A binder for this site on the peptidase C39-like domain-containing protein from Hafniaceae had to suit two kinds of chemistry. The site combined a largely nonpolar helical stretch, bearing a histidine and a tyrosine, with strands and loops that offered an aspartate, asparagines and exposed backbone groups.

Target sequence: MANLNDNLQLDMILDQLPNIPHDEQLSQPAGSNACGAYVLTAALAALVGWPNNRQISYGTQVRIILAQDTFAVAAGKVFAVTGILPPPGEDVVPPDGGYNSPAAMAKVACDFGLEVVINVTHAAYAVLGVLYPNELQNCLNVSGAEVLLNAEYSNDIADNAVQLLCVDNGNGGLHFIARGSNGFYYDPATGVRTRDWGDPQLDAFVVNSGYAFSGLWLVVTLPY

Starting binder, a 64-residue minibinder: SRKEREKALIRELLRDLKARLERLGITSPAKIRKAIENSKELLRAEGVDEVTDEEYEELAREVF

Backbone model:
């Protein structure tokens, strides 16, 4: 079996499949909050796939990813499970889906048999408790996931792992991007999987991407 | 001294926190207060405790 994390190392694989639209299956719907679901689904596709039907759930949300589901259909089902947080400043989850819960993202990854670590720096901890006071406890309650507080970011990403990074978008909102073992990023806002933005902790990352690393990230790992 | 090293650490963490709150557009005094308290709670949990609560408040006023 090909190393599925190679899908995040990205332009070489697309060059081998020239008729697959680069951005259509991998771009989140314009204006949607589906970014966390899209990066998680990319990690699921890269590390596991869904050759057989797979149930995912968090709280009262249950979906079945079918073996024939395309990436976008699977990401939509993931989003139905993960997009459960009201956007900042709002009291309710929009009908189209809210912000992606790290706890729900972790639970979905666990449903796929992945090991999950939810990492939070000092500053991200302080902000998370303002935006979503219950979300840290929600993460701690996910059986099979680990939570690391006061965590330090590592640029060293294993071949069997994907990082899902929460970033601020410069417009008062939050976003998710993915980073693979070759150090390249997938941005679901554009569908591009070959962004070489470097270390997210550096000023150059902000200049090159327009994103600022929030200090919250999930590492999802396919056990050997 | 340990207390002066802790004050220096706390100033840097609070400056970083302020910058993040500004970038996210979080301006409510109640939300800013909550973030400052969250930072203190994590610091205490990690053994940063030579700086008193009163001194922490002074540092928070200095930064914010």
């Amino acid at each position: 079996m090909a190393n599925l994390n190679d899908n995040l190392q990205l332009d070489m694989i697309l060059d081998q499949l020239p008729n697959i639209p680069h951005d259509e299956q991998l771009s989140q719907p314009a204006g949607s909050n589906a970014c966390g679901a899209y990066v998680l689904t990319a990690a699921l596709a890269a590390l596991v796939g869904w050759p057989n039907n797979r149930q995912i759930s968090y709280g009262t949300q249950v979906r079945i990813i079918l073996a024939q589901d395309t990436f976008a259909v699977a990401a939509g089902k993931v989003f139905a499970v993960t997009g459960i947080l009201p956007p900042p400043g709002e009291d309710v989850v929009p009908p189209d889906g809210g912000y992606n819960s790290p706890a729900a993202m972790a639970k979905v990854a666990c449903d796929f048999g992945l090991e999950v670590v939810i990492n939070v720096t000092h500053a991200a901890y302080a902000v998370l408790g303002v935006l979503y006071p219950n979300e840290l406890q929600n993460c701690l309650n996910v059986s099979g996931a680990e939570v690391l507080l006061n965590a330090e970011y590592s640029n060293d990403i294993a071949d069997n792992a994907v990082q899902l990074l929460c970033v601020d978008n410069g417009n008062g909102g939050l976003h998710f991007i993915a980073r693979g073992s070759n150090g390249f990023y997938y941005d679901p806002a554009t569908g591009v999987r070959t962004r070489d933005w470097g270390d997210p902790q550096l000023d150059a990352f902000v200049v090159n991407s327009g994103y600022a690393f929030s200090g919250l990230w999930l590492v999802v790992t396919l056990p050997y | 001294s340990r207390k002066e090293r802790e004050k220096a650490l706390i100033r840097e963490l609070l400056r970083d926190l302020k910058a993040r709150l500004e970038r996210l557009g979080i301006t409510s005094p109640a939300k800013i207060r909550k973030a400052i308290e969250n930072s203190k709670e994590l610091l205490r949990a990690e053994g940063v405790d030579e700086v008193t609560d009163e001194e922490y408040e002074e540092l928070a006023r200095e930064v914010f």

All structures and binding effects described here were predicted by computation, and none was measured. Each round made substitutions in the incumbent, the best binder up to that point.

## Round 1: L13I and K34D

The pair L13I and K34D was predicted to diminish binding sharply. In the binder's first helix, Ile13 lay against target His122 as leucine had. In its second helix, Asp34 hardly reached target Val130, on which lysine had rested. The shorter, acidic side chain may have covered that nonpolar patch poorly, but neither substitution was tested alone.

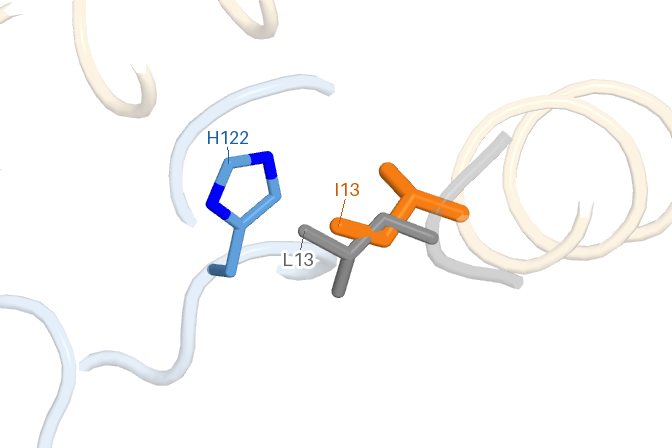
L13I beside target His122, with the old side chain in gray, the new one in orange and target residues in blue. These views use one predicted model apiece and draw its polar contacts as dashes; some don't hold up in repeat predictions, and the text doesn't count them.

## Round 2: L17Q and A35I

Combining L17Q with A35I gave a much poorer predicted binder. Gln17 traded leucine's contact with target Ala126 for a hydrogen bond to the Ala123 backbone, while Ile35 gained packing against target Val127 and Val130. Elsewhere, the hydrogen bonds from binder Arg20 to target Phe213 and from binder Ser39 to target His122 disappeared, suggesting that the pair had shifted the fit.

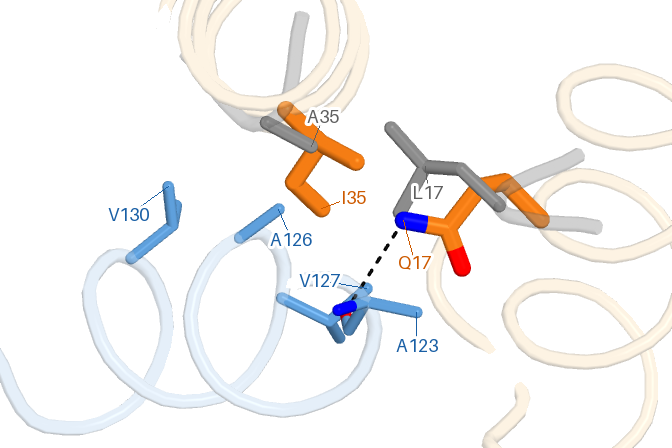
L17Q and A35I with target Ala123, Ala126, Val127 and Val130.

## Round 3: L13T

On its own, L13T was disfavored by the calculation. Threonine still met target His122, and binder Asn38 even gained contact with target Tyr125, so the contacts did not explain the decline.

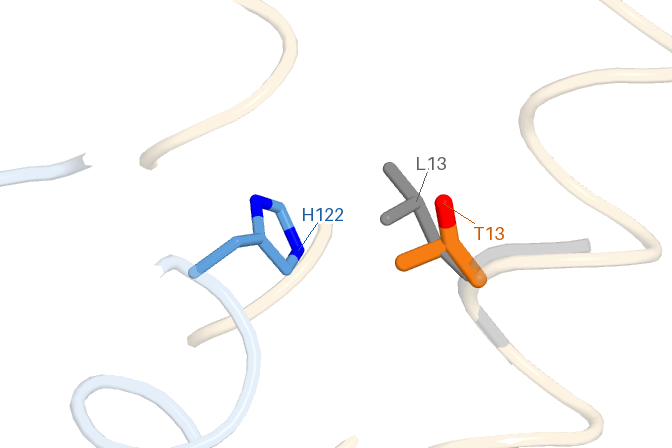
L13T beside target His122.

## Round 4: L17Y and K31T

Together, L17Y and K31T were predicted to be severely damaging. Binder Leu17 had rested on target Ala126 and binder Lys31 on target Val130, but the variant could not be placed reliably on the target. Crowding by the tyrosine ring was only one possible cause.

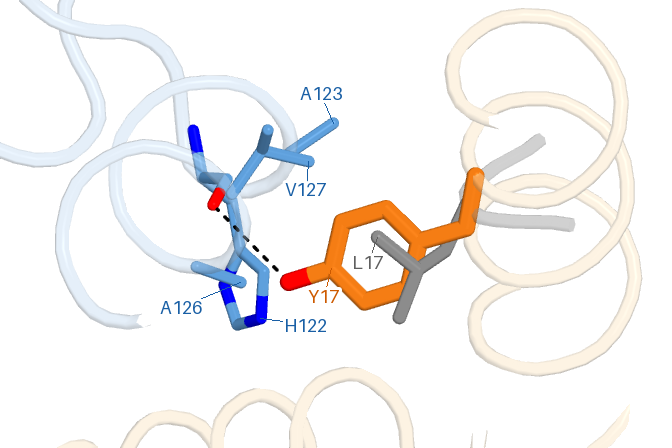
L17Y with target His122, Ala123, Ala126 and Val127.

## Round 5: S39W

The substitution S39W was predicted to be highly deleterious. Serine, in the second helix, had both touched and hydrogen-bonded to target His122. With tryptophan, no dependable model of the complex emerged, perhaps because such a close approach left no room for an indole ring.

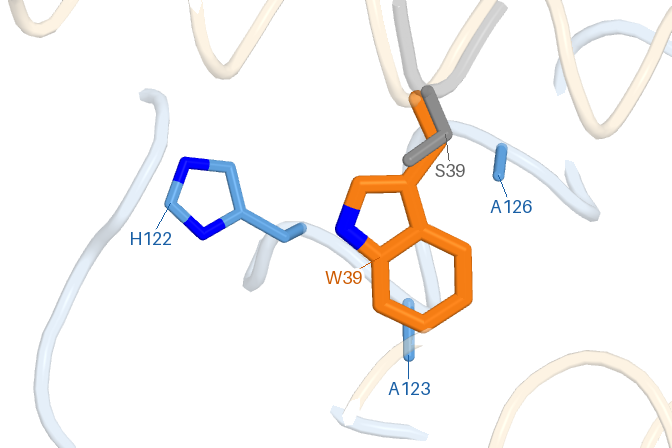
S39W with target His122, Ala123 and Ala126.

## Round 6: N38E

N38E produced a poorer predicted binder. Glutamate kept asparagine's contact with target Ala126 but lost the hydrogen bond to its backbone. A charge beside this nonpolar surface probably carried a cost in shedding water that nothing repaid.

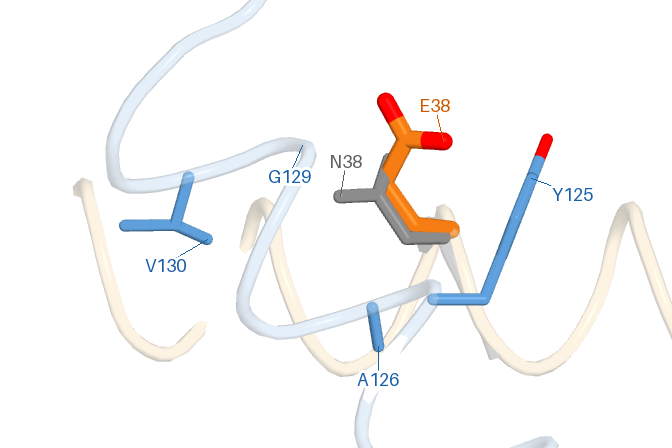
N38E with target Tyr125, Ala126, Gly129 and Val130.

## Round 7: E41W

E41W was predicted to diminish binding. Glutamate, in the second helix, had only grazed target Tyr125, whereas tryptophan packed against it. Added contact thus brought no benefit, for reasons the contacts did not reveal.

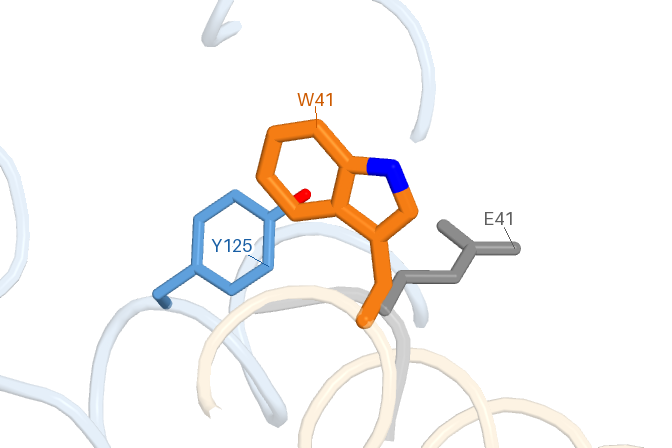
E41W beside target Tyr125.

## Round 8: N38F

N38F was predicted to boost binding, and this variant replaced the starting design as the incumbent. Phenylalanine gave up the hydrogen bond to target Ala126 but spread across Tyr125, Ala126, Gly129 and Val130. Alanine and glycine leave a shallow space on a helix, and covering it with a ring apparently outweighed the lost bond. Glutamate had lost the same bond without that compensation.

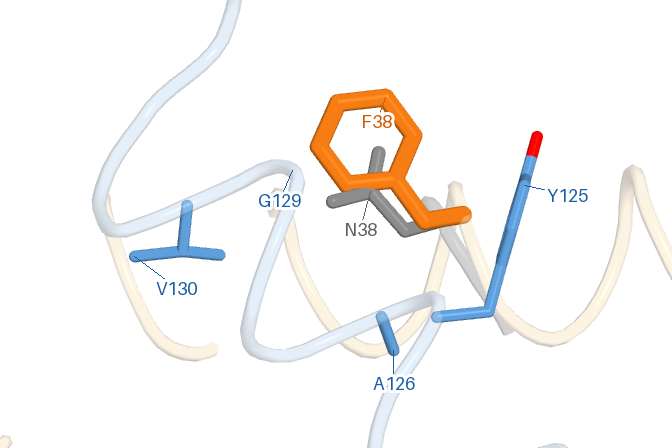
N38F with target Tyr125, Ala126, Gly129 and Val130.

## Round 9: L13R and L43F

Adding L13R and L43F was predicted to be advantageous, and both joined N38F in the incumbent. Both positions stayed against target His122, and Arg13 added hydrogen bonds to target His122 and Asn150. Arginine can pack with its stem while bonding through its tip, which may have helped, although Phe43 could also have supplied the gain.

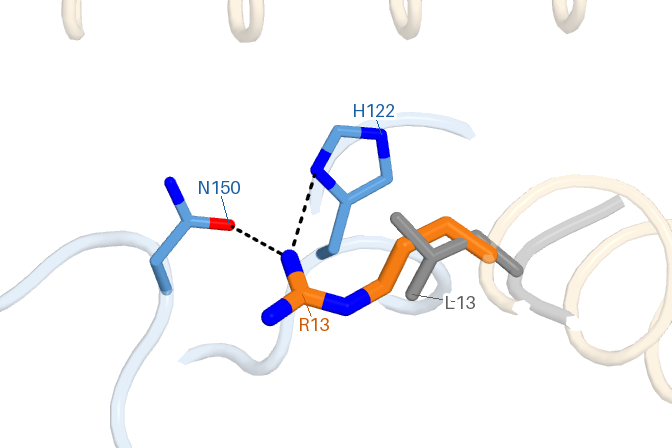
L13R with target His122 and Asn150.

## Round 10: R13H and L24N

The combination of R13H and L24N was strongly disfavored by the calculation. His13 stayed against target His122 but made neither of arginine's hydrogen bonds. Leu24, late in the first helix, had packed against target Leu174, whereas Asn24 merely brushed that residue and its neighbors. Either loss could have mattered.

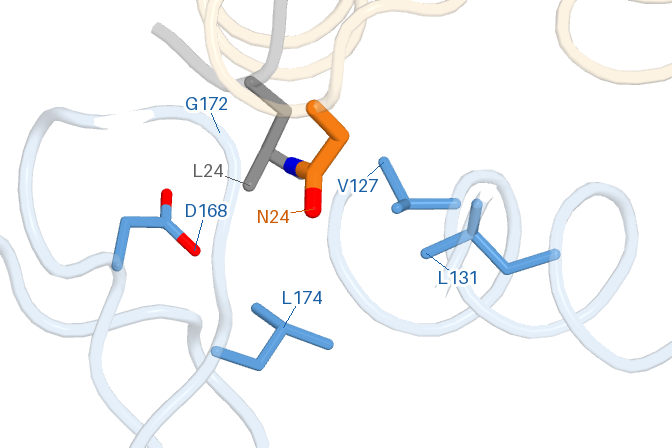
L24N with target Val127, Leu131, Asp168, Gly172 and Leu174.

## Round 11: L21F and K31F

L21F with K31F gave a far poorer predicted binder. Binder Leu21 had lain at the edge of target Val127, and binder Lys31 against target Val130. The variant's placement was too uncertain to assign contacts to either ring, leaving the cause unresolved.

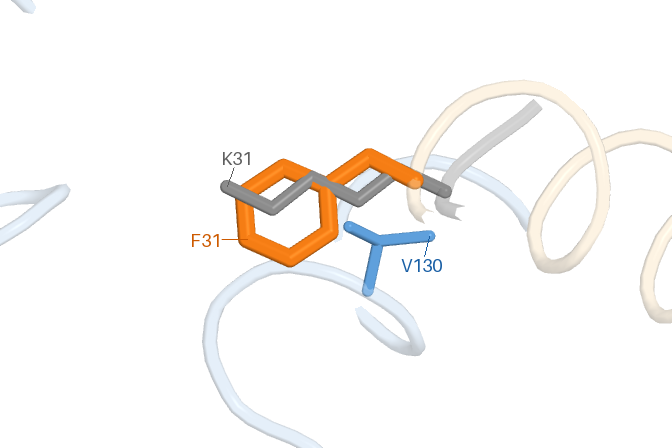
K31F beside target Val130.

## Round 12: R13E

The charge reversal R13E was predicted to be deleterious. Glutamate retained contact with target His122 but lost the hydrogen bonds to it and to target Asn150. This supported a role for arginine's long, hydrogen-donating side chain, without settling its share of the gain in round 9.

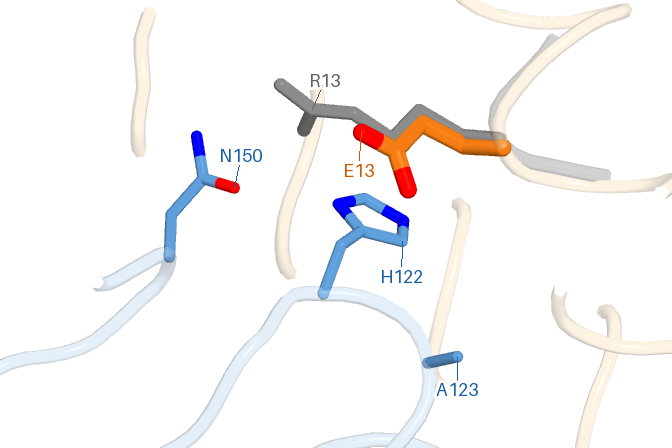
R13E with target His122, Ala123 and Asn150.

## Round 13: L42S

L42S was predicted to diminish binding greatly. From the second helix, leucine had nestled among target His122, Tyr125, Leu149 and Asn150. Serine formed hydrogen bonds to His122 and Asn150 but no longer packed against Leu149 or Asn150, and binder Glu46 lost its own bond to Asn150. The new polar contacts seemingly could not replace leucine's nonpolar bulk.

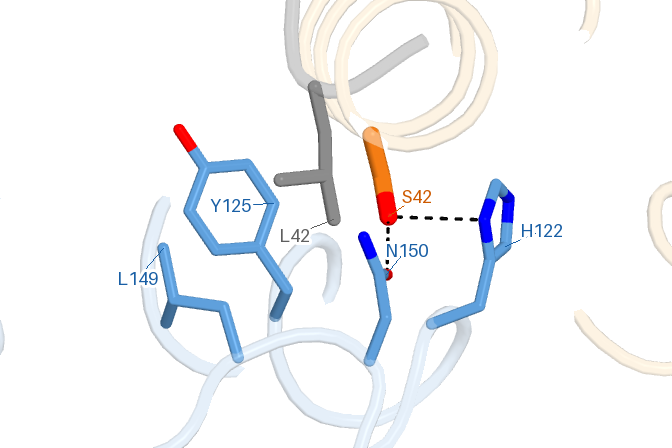
L42S with target His122, Tyr125, Leu149 and Asn150.

## Round 14: E46M

E46M was predicted to be neutral and was not carried forward. Methionine remained against target Asn150 without glutamate's hydrogen bond, suggesting that this bond was worth little on balance.

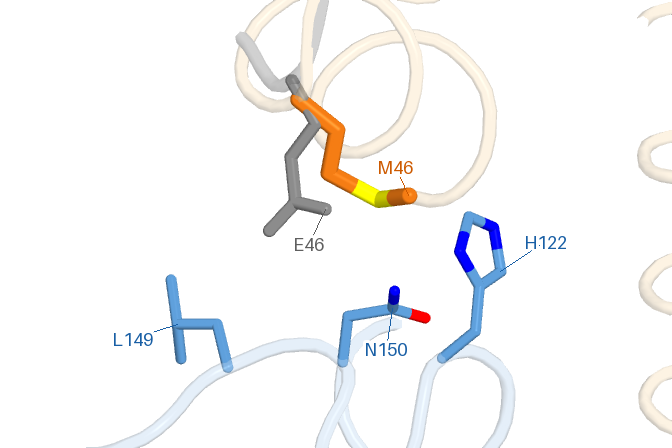
E46M with target His122, Leu149 and Asn150.

## Round 15: R20L

R20L was favored by the calculation and entered the incumbent. Arginine, in the first helix, had hydrogen-bonded to the backbone of target Phe213 and Ser214. Leucine gave up those bonds, kept packing against target Ala123 and Ser214, and added Val127.

Nearby, binder Leu21 settled onto target Val127, while binder Arg23 gained hydrogen bonds to the backbone of target Gly172 and Phe213. The benefit plausibly came from better nonpolar packing, with a neighbor taking over part of the polar role.

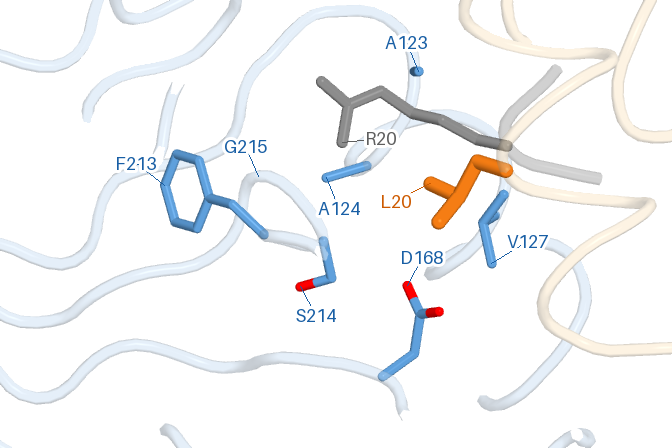
R20L with target Ala123, Val127, Phe213, Ser214 and nearby residues.

## Round 16: D16E and F38I

D16E and F38I together were predicted to be tolerated, with no clear gain, so the incumbent stood. Either acid at binder position 16 only skimmed target Ala123. Ile38 kept contact with target Ala126 and Gly129 and touched Tyr125 in place of Val130, hinting that nonpolar character mattered more here than an aromatic ring.

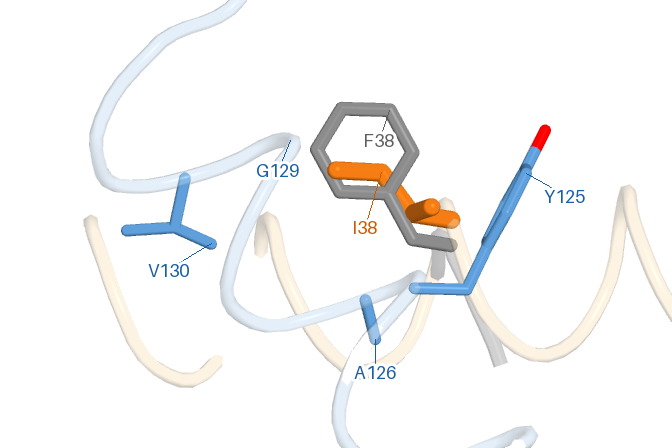
F38I with target Tyr125, Ala126, Gly129 and Val130.

## Round 17: L24Y and E41L

Pairing L24Y with E41L was predicted to be very damaging. Tyr24 kept leucine's contacts with target Asp168 and Leu174 and added Val127, while Leu41 lost even glutamate's slight touch on target Tyr125. Binder Arg23 lost its bonds to target Gly172 and Phe213. The larger ring may have displaced it, though the two substitutions were not separated.

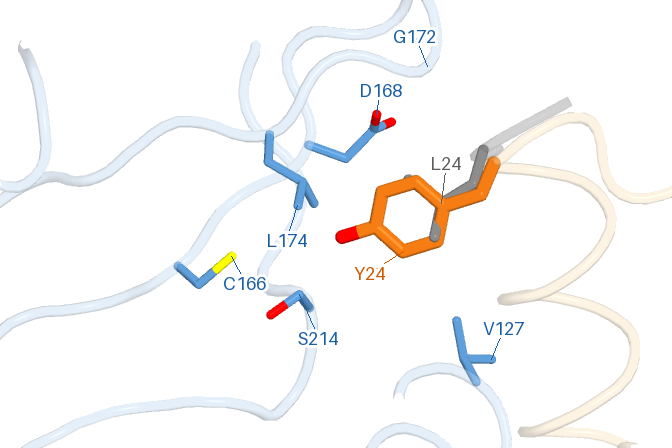
L24Y with target Val127, Asp168, Gly172, Leu174 and nearby residues.

## The final design

The best design was the incumbent from round 15, carrying L13R, R20L, N38F and L43F. It was a far better predicted binder than the start, and its interface was modelled with confidence.

Final sequence: SRKEREKALIRERLRDLKALLERLGITSPAKIRKAIEFSKELFRAEGVDEVTDEEYEELAREVF

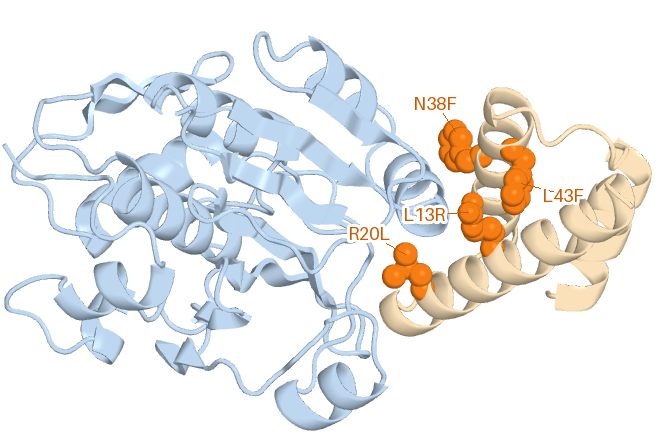
The final complex, with the target in pale blue, the binder in pale orange and the side chains that differ from the start as orange spheres.

## What the predictions favored

Along the target's helical stretch, the predictions favored nonpolar cover, even at the expense of hydrogen bonds. The clearest cases were binder Leu20 against target Ala123 and Val127, binder Phe38 (or possibly isoleucine) over target Ala126 and Gly129, and binder Leu42 among target His122, Tyr125 and Leu149. Binder Leu17, Leu24 and Lys31 also lined the interface, and replacing them was disfavored, though only ever tested in pairs.

Around target His122, the preferred binder had a small Ser39, a packing Phe43 and an Arg13 that reached target Asn150, the last two having been introduced together. Binder Arg23, never varied, formed a salt bridge with target Asp168, while position 46 accepted either glutamate or methionine.

The calculations disfavored glutamate at binder positions 13 and 38, threonine at 13, serine at 42, and tryptophan at 39 or 41. Extra bulk or an extra hydrogen bond was no guarantee of better predicted binding, and each side chain had to suit the patch of target it faced.